Editing an antibody Fv against a cyanobacterial thioredoxin family protein

Target, possibly one domain of the protein: MSANKVEIIGIKSQKNCQLIENLRAAIAKLKIKAEVSQVTDPSEIAKRGSLSTPAVVVNGEVFSTGKVIDSEQIEKLLVRFPKLLIG

Starting Fv: VH: QVQLQQSGPGLVKPSQTLSLTCTVAGGSLSEDNLNASWIRQPAGKGLEWIGRIDYRGITYYNPSLKSRVTISVDTSKNQFSLRLSSVTAEDTAVYYCARKEPRRGRFPGIMDVWGKGTTVTVSS VL: AIRMTQSPSSLSASVGDRVTITCQASQDIIDQLNWYQQKPGKAPKLLIYVAQNLQTGVPSRFSGSGFGTDFTFTISSLQPEDIATYYCQQVDEESITFGQGTKLEIK

Modelled complex:
Amino acid sequence: MSANKVEIIGIKSQKNCQLIENLRAAIAKLKIKAEVSQVTDPSEIAKRGSLSTPAVVVNGEVFSTGKVIDSEQIEKLLVRFPKLLIG
Amino acid sequence: QVQLQQSGPGLVKPSQTLSLTCTVAGGSLSEDNLNASWIRQPAGKGLEWIGRIDYRGITYYNPSLKSRVTISVDTSKNQFSLRLSSVTAEDTAVYYCARKEPRRGRFPGIMDVWGKGTTVTVSS
Amino acid sequence: AIRMTQSPSSLSASVGDRVTITCQASQDIIDQLNWYQQKPGKAPKLLIYVAQNLQTGVPSRFSGSGFGTDFTFTISSLQPEDIATYYCQQVDEESITFGQGTKLEIK
Repeated sequence: MSANKVEIIGIKSQKNCQLIENLRAAIAKLKIKAEVSQVTDPSEIAKRGSLSTPAVVVNGEVFSTGKVIDSEQIEKLLVRFPKLLIG
Repeated sequence: QVQLQQSGPGLVKPSQTLSLTCTVAGGSLSEDNLNASWIRQPAGKGLEWIGRIDYRGITYYNPSLKSRVTISVDTSKNQFSLRLSSVTAEDTAVYYCARKEPRRGRFPGIMDVWGKGTTVTVSS
Repeated sequence: AIRMTQSPSSLSASVGDRVTITCQASQDIIDQLNWYQQKPGKAPKLLIYVAQNLQTGVPSRFSGSGFGTDFTFTISSLQPEDIATYYCQQVDEESITFGQGTKLEIK
């Protein structure tokens, strides 16, 4: 897989911006190839079901919901599932 | 609603191989949405995870059982199976299959669909 | 492997009481912890996933919290139908571990 697919789901907010910054920092530190996209449109968010936002989805698996976790915490999460990052 | 239908013998002799199957009903088991687990519970005791197969088909086993356990999938039959070799009386338990619903955005390692359980007794 | 220690192992409470069960992981699991309810003779049922998220159809009196190694499961007002054994469960890539369970009874 050429790049991991990472989605950040939630209406634009200060919390979303903080989570995106934390996620990008963790991805860069771990040297992960990732294509990061945002799902901010309310109708598109609703199609993802009953996720608590902001949410982080990596390669189709939900990593985090309903909270803003810092970059160190994201790093620990990403290393617990190393084969998920390979795809 | 998706259901898990368990089948397999309830009585197994020591040193033999326990074989159980779990059939997905009301949904499908395909090569890109696997996600299945086996769990057991001796009478009056807690839950012990045996192993799982993730959405990609990669298997993971409890280290204490790893040398004796195999989990396999047959997508054409909508089934996943457990084989536990060289059983002893200590393997007597209720065996459950469980699954993460194959839906986009589901969390790794949750088990939100469970079979009803199969009581397995290992005795001579 | 990650060890999960659940407290208490058994608990007796009255209808309407606030019930708290704790689960401690032997190492940092961030928020990767689920809670299950098992009624006698039945398969376990998922109640709480990823520390704090309520599964669809689960009453709001159930809640979860925690991060890192220490996690709490709470029933805000105990109901008679909540008699069950409760299990925490952690997950990482290679393994799943359950706590030893907490048997909840009504006084």

Numbering is sequential along each chain. In the starting model, CDR-H3 lay along the target's Glu61–Thr65 strand, light-chain loops covered the helix bearing Lys76, Leu77 and Arg80, and CDR-H2 and CDR-L3 reached the Phe81–Lys83 loop. All structures and binding effects here were computed, not measured. Each round edited the reference, meaning the best design so far.

1. Light-chain V50P + N53L changed CDR-L2, where Val50 grazed target Lys67 and Asn53 grazed Ser52 and Thr65. The predicted hold on the target was looser. No reliable pose emerged; proline may have strained the loop, or leucine may have suited those polar neighbours poorly.

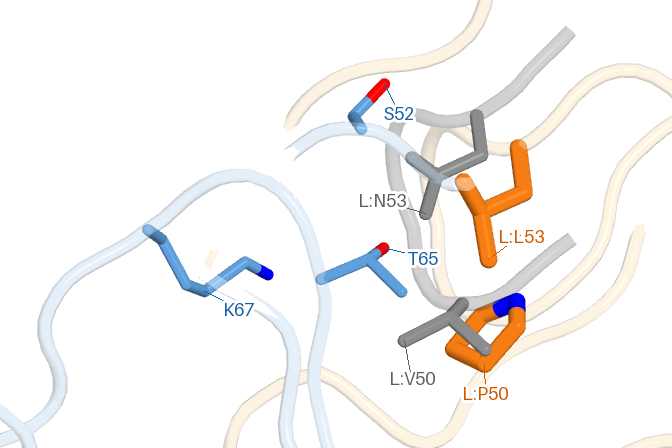
Light-chain V50P + N53L near target Ser52, Thr65 and Lys67, with old side chains gray, new ones orange and target residues blue. Here and below, any dashes link polar atoms that lie close in one sampled model; the description keeps to bonds found in a majority of the models.

2. Heavy-chain K100L + light-chain I30L replaced a lysine salt-bridged to target Glu61 and an isoleucine resting on Lys76 and Leu77. Against the reference, predicted binding was weaker. The complex could not be placed confidently. Leucine cannot pair with a carboxylate, which makes K100L a plausible but unisolated cause.

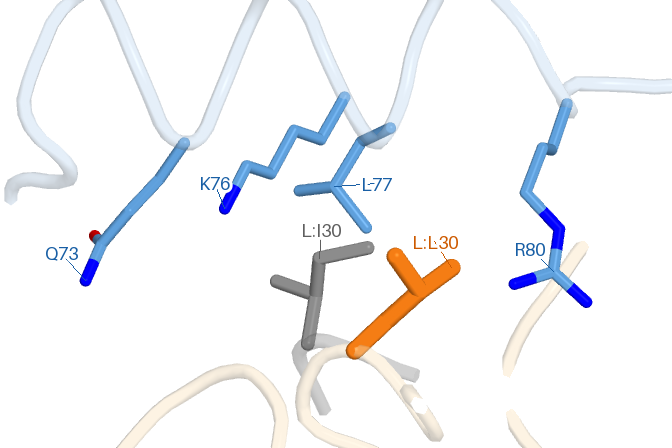
Light-chain I30L beside target Lys76, Leu77 and Arg80.

3. Heavy-chain Y60F + light-chain T56A removed hydroxyls from residues that only brushed target Lys83 and Ser50, respectively. The pair compromised predicted affinity. The pose became uncertain, which such marginal contacts do not explain.

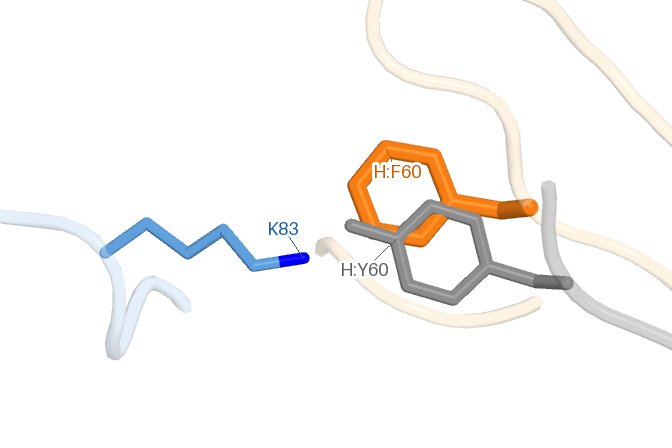
Heavy-chain Y60F near target Lys83.

4. Heavy-chain F107I came with light-chain I30T + D31G. Phe107 had packed against target Val62 and Thr65, Ile30 against Lys76 and Leu77, and Asp31 had paired with Lys67. The modelled grip loosened, and no dependable pose remained. Giving up nonpolar surface and a salt bridge together may have been too much.

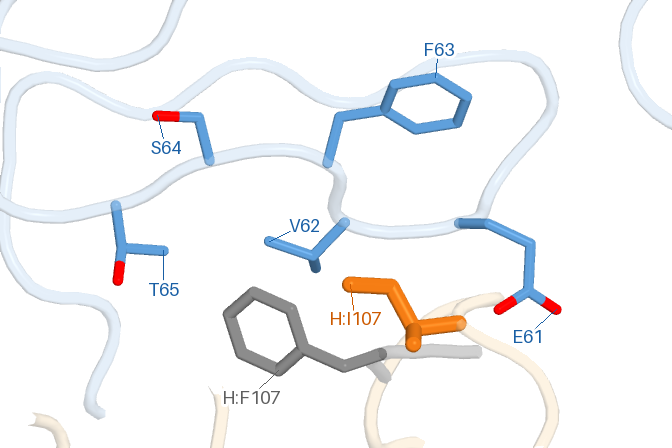
Heavy-chain F107I overlaid on the earlier pose, along target Glu61–Thr65.

5. Heavy-chain Y60L + K100Y and light-chain Y49H altered the salt-bridge partner of target Glu61 and tyrosines skimming Lys83 and Ser50. Binding was predicted to be weaker than the reference's, with the docking unresolved. As in round 2, heavy-chain position 100 had lost its charge, suggesting that it mattered, though other edits again came along.

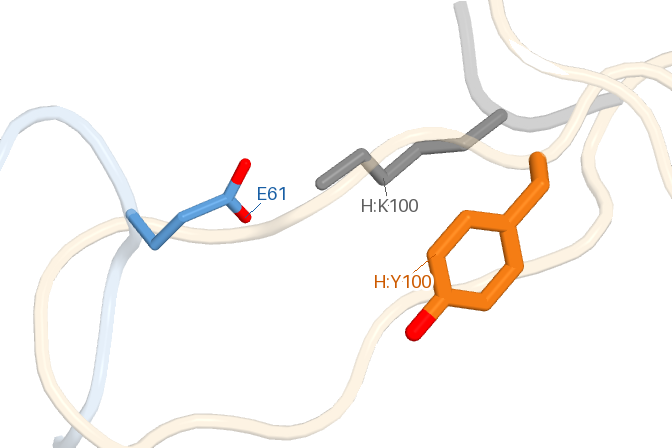
Heavy-chain K100Y overlaid on the earlier pose, beside target Glu61.

6. Light-chain I29F + V91T changed residues that met target Arg80, Ile29 by packing and Val91 through a backbone hydrogen bond. These edits lowered predicted affinity and left the binding mode unclear. Threonine retains the backbone groups, so ring bulk at 29 or added polarity at 91 may have disturbed the loops.

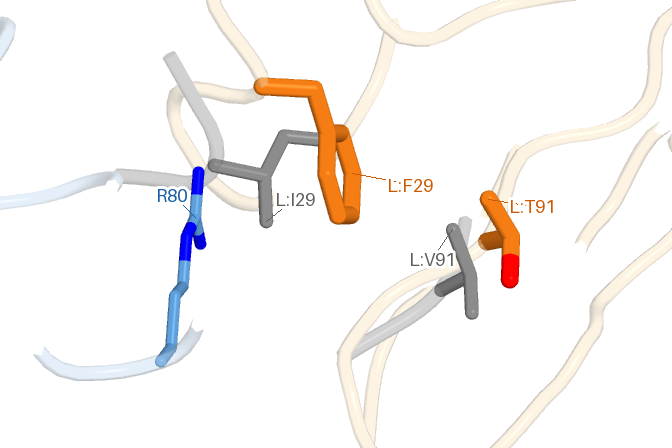
Light-chain I29F + V91T around target Arg80.

7. Heavy-chain F107S + light-chain D92L replaced the ring on target Val62 and Thr65 and an aspartate just reaching Arg80 and Phe81. The predicted hold tightened, and this became the reference. The pose shifted: Ser107 only grazed the strand, while Leu92 hydrogen-bonded to Arg80 through its backbone. Heavy-chain Asp32 and Tyr55 gained hydrogen bonds to target Lys83, and Tyr55 moved from Glu61 to Pro82. Heavy-chain Arg56 lost its bond to Lys83, and light-chain Asp28 its salt bridge to Lys76. The smaller side chain at 107 perhaps let the Fv reseat, but either edit could have been responsible.

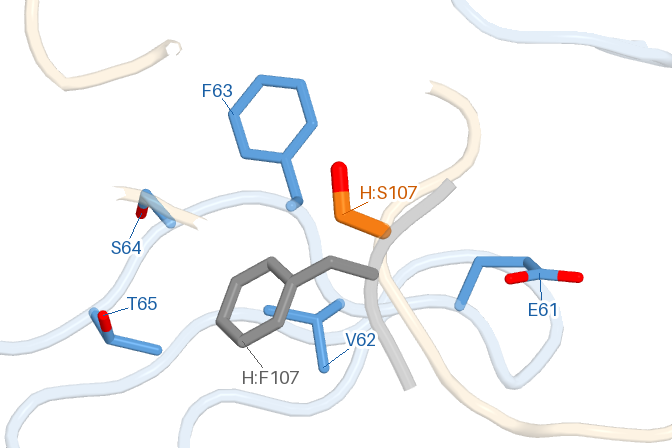
Heavy-chain F107S along target Glu61–Thr65.

8. Light-chain L92G + E94Y targeted the leucine whose backbone bonded to target Arg80 and the glutamate that packed and salt-bridged there. Against the reference, predicted binding was far weaker. No credible pose was found. Tyrosine removed the countercharge, and glycine probably made CDR-L3 more flexible.

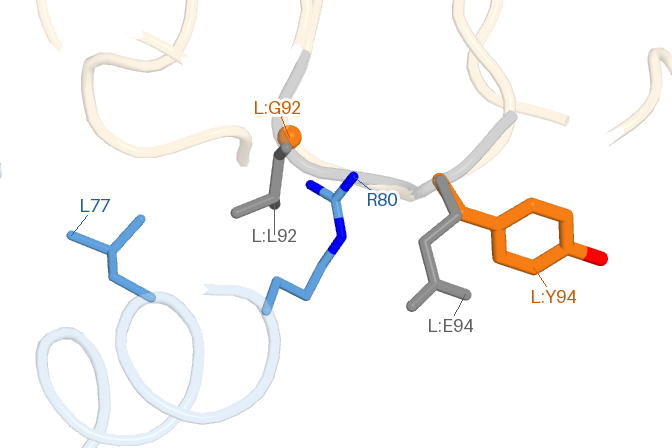
Light-chain L92G + E94Y overlaid on the earlier pose, near target Leu77 and Arg80.

9. Heavy-chain G105Q + G109F came with light-chain V91Y. Gly105 had skimmed target Gly60–Val62, Gly109 had no steady contact, and Val91's backbone bonded to Arg80. The combination greatly boosted predicted affinity and became the reference. Gln105 packed against Gly60, Phe109 covered Arg80 and Pro82, and Tyr91 kept the backbone bond. Heavy-chain Arg106 also regained its backbone pairing with target Val62. Aromatic rings suit proline and arginine surfaces, and replacing glycines may have stiffened CDR-H3, though no edit was tested alone.

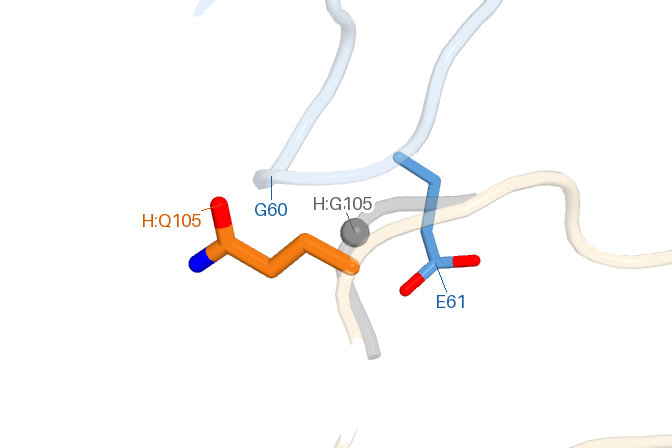
Heavy-chain G105Q beside target Gly60 and Glu61.

10. Heavy-chain Q105K + R106F + P108Y rewrote residues that lay on target Gly60, paired with Val62's backbone, and packed against Phe81 and Pro82, respectively. The computed hold was much looser. Lys105 took over the Val62 pairing, Phe106 lay on Val62 and Thr65, and Tyr108 kept Pro82 but lost Phe81. The loop had apparently slipped along the strand, and salt bridges gained from heavy-chain Asp32 to Lys83 and light-chain Asp31 to Lys67 did not compensate.

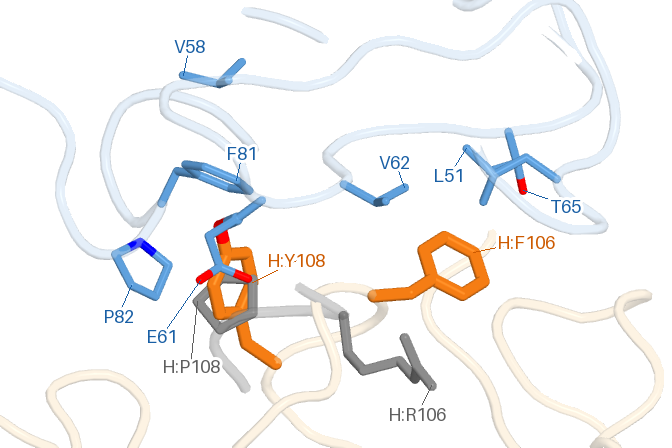
Heavy-chain R106F + P108Y among target Val62, Thr65, Phe81 and Pro82.

11. Heavy-chain S30N + R106L changed a serine with no steady contact and the arginine backbone-paired with target Val62. Predicted binding was stronger than the reference's, so both edits were carried forward. Asn30 stayed off the target, Leu106 kept the pairing, and heavy-chain Pro108 and Phe109 added packing on Glu61 and Phe81, respectively. Leucine may have let the loop settle closer, although S30N could have contributed indirectly.

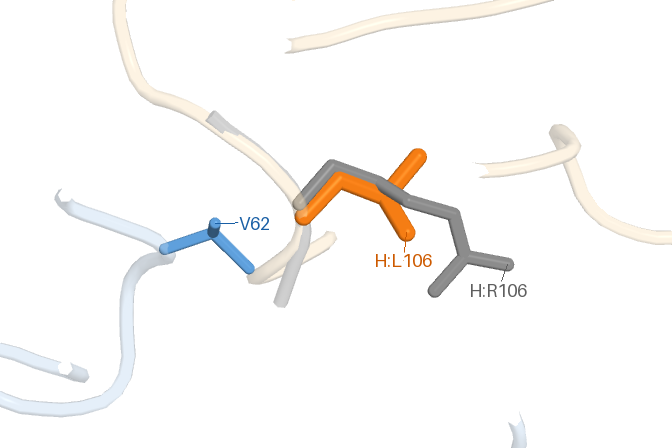
Heavy-chain R106L beside target Val62.

12. Heavy-chain S107Y + light-chain Y91V put a ring where serine grazed target Glu61 and Val62, and restored valine at a position backbone-bonded to Arg80. The pair sharply compromised predicted affinity. Val91 kept that bond and Tyr107 bonded to the backbone of Val62 and Phe63, but the pose moved and heavy-chain Tyr55 lost Lys83. Read with round 7, this suggested that bulk at 107 favored a poorer seating, though losing Tyr91 may also have hurt.

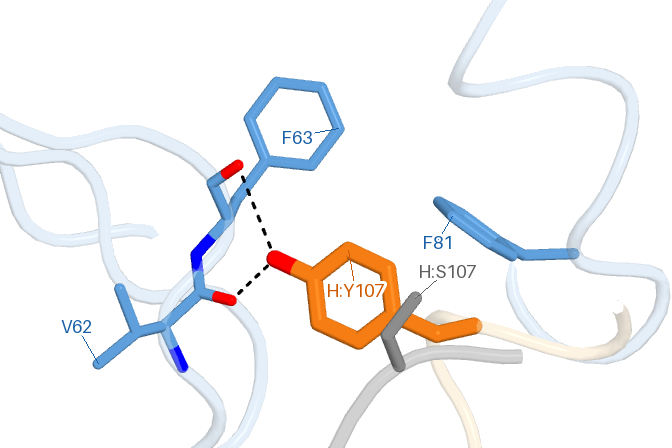
Heavy-chain S107Y near target Val62, Phe63 and Phe81, with the old binder overlaid on the new pose.

13. Heavy-chain R103G + I110T changed CDR-H3 residues lacking steady target contacts. The predicted hold was neither tighter nor looser, so the reference stayed. Neither replacement engaged the target. Packing gained elsewhere, including light-chain Tyr49 on Leu51, perhaps offset the loss of heavy-chain Gln105 on Gly60 and Phe109 on Phe81.

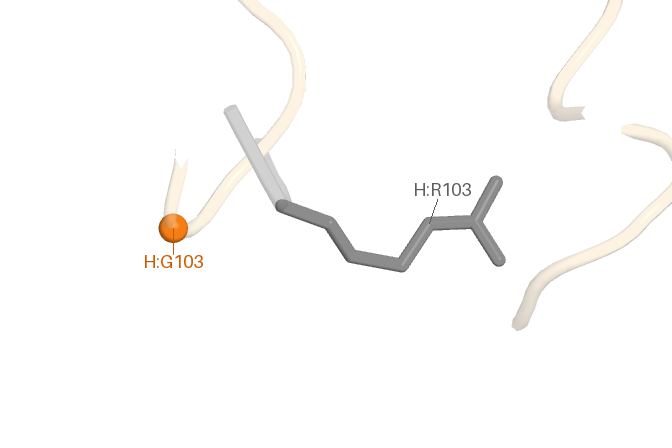
Heavy-chain R103G, with no target residue close enough to draw.

14. Heavy-chain R103G + I110T returned with light-chain E94D, shortening the glutamate that packed and paired with target Arg80. Against the reference, predicted binding was equivalent, and nothing was kept. Asp94 retained the salt bridge without the packing. Since round 13 had fared alike, charge seemed to matter more than length here.

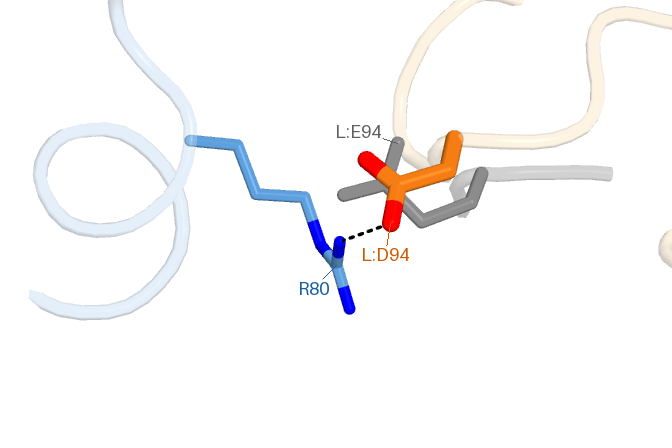
Light-chain E94D beside target Arg80.

15. Heavy-chain P108G + light-chain L92V replaced the proline nestled against target Glu61, Phe81 and Pro82, and the leucine that lay on Lys76 and backbone-bonded to Arg80. The edits cut predicted affinity severely, leaving no trustworthy pose. Glycine gave up proline's rigidity and packing surface, while the shorter valine may not have reached Lys76.

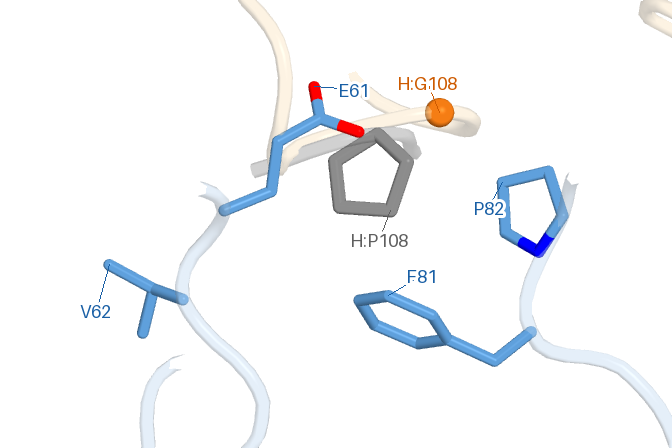
Heavy-chain P108G overlaid on the earlier pose, near target Glu61, Phe81 and Pro82.

16. Light-chain Q55H + E94D combined an edit at a position without steady contacts and the shortening of target Arg80's acidic partner. The modelled hold was about unchanged, and the reference stood. His55 made no lasting contact, Asp94 kept the salt bridge, and light-chain Glu93 added a backbone bond to Arg80. Again, either acid appeared to serve.

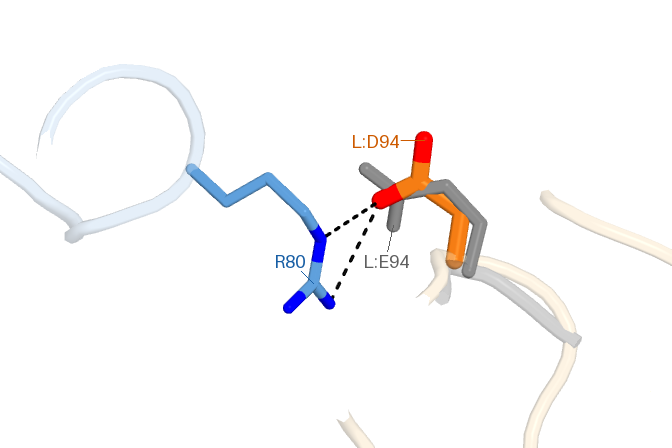
Light-chain E94D next to target Arg80.

17. Heavy-chain Y55V came with light-chain D31N + E94Q. Tyr55 had packed on target Pro82 and Lys83 and bonded to Lys83's backbone, Asp31 had skimmed Phe63–Thr65 and Leu77, and Glu94 had paired with Arg80. Predicted binding was far weaker than the reference's, and the pose was in doubt. Valine lacks tyrosine's ring and hydroxyl, and glutamine lacks the charge that aspartate had preserved; either loss could have been costly.

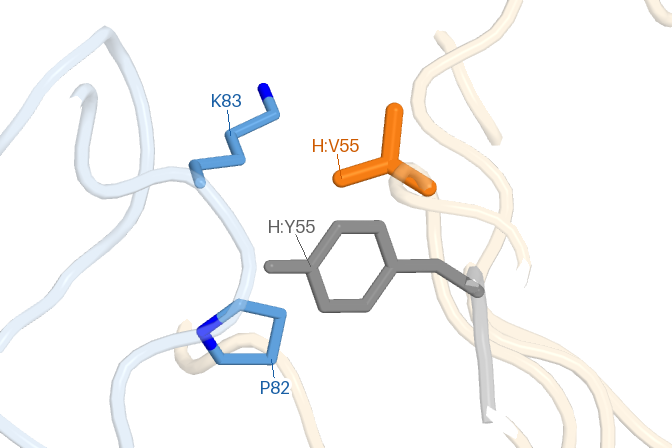
Heavy-chain Y55V overlooking target Pro82 and Lys83.

18. Heavy-chain L29I + E31P changed CDR-H1 residues without steady target contacts. The pair spared predicted affinity but did not displace the reference. Both positions stayed off the target, and new packing of heavy-chain Asn33 on Lys83 brought no evident benefit.

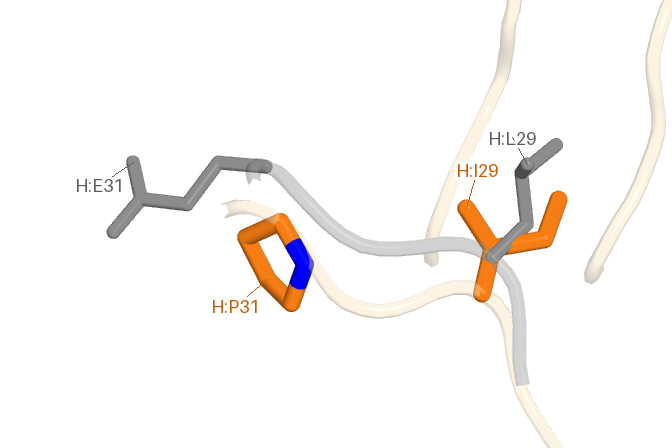
Heavy-chain L29I + E31P, with no target residue within drawing range.

The best design was that of round 11, carrying heavy-chain S30N + G105Q + R106L + F107S + G109F and light-chain V91Y + D92L. It was predicted to bind far better than the starting Fv, with a confidently modelled interface.

Final Fv: VH: QVQLQQSGPGLVKPSQTLSLTCTVAGGSLNEDNLNASWIRQPAGKGLEWIGRIDYRGITYYNPSLKSRVTISVDTSKNQFSLRLSSVTAEDTAVYYCARKEPRRQLSPFIMDVWGKGTTVTVSS VL: AIRMTQSPSSLSASVGDRVTITCQASQDIIDQLNWYQQKPGKAPKLLIYVAQNLQTGVPSRFSGSGFGTDFTFTISSLQPEDIATYYCQQYLEESITFGQGTKLEIK

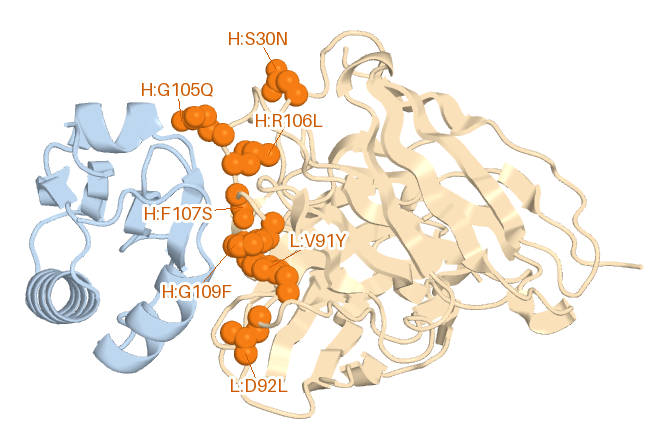
The final complex, with the target pale blue, the binder pale orange and side chains differing from the start as orange spheres.

Because edits always came in groups, preferences at single positions are inferences. The predictions favor surrounding target Arg80 with backbone hydrogen bonds from light-chain Tyr91 and Leu92 and an acid, Glu or Asp, at light-chain 94. For the target's Phe81–Lys83 loop, they favor rings: heavy-chain Tyr55, Pro108 and Phe109. Along the strand, they favor heavy-chain Lys100 opposite Glu61, Gln105 on Gly60, Leu106 backbone-paired with Val62, and a small residue at 107.

The light chain completed the modelled interface, with Leu92 on target Lys76, Ile30 and Gln32 on Leu77, Tyr49 and Val50 on Val62, Gln52 and Asn53 hydrogen-bonded to Thr65, and Phe67 on Lys67 and Ile69.

The predictions argue against neutralizing heavy-chain 100 or light-chain 94, replacing heavy-chain Pro108, putting bulk at heavy-chain 107, or shrinking heavy-chain Tyr55 or light-chain Leu92. Heavy-chain 29, 31, 103 and 110 and light-chain 55 tolerated the substitutions tried, but with no predicted gain.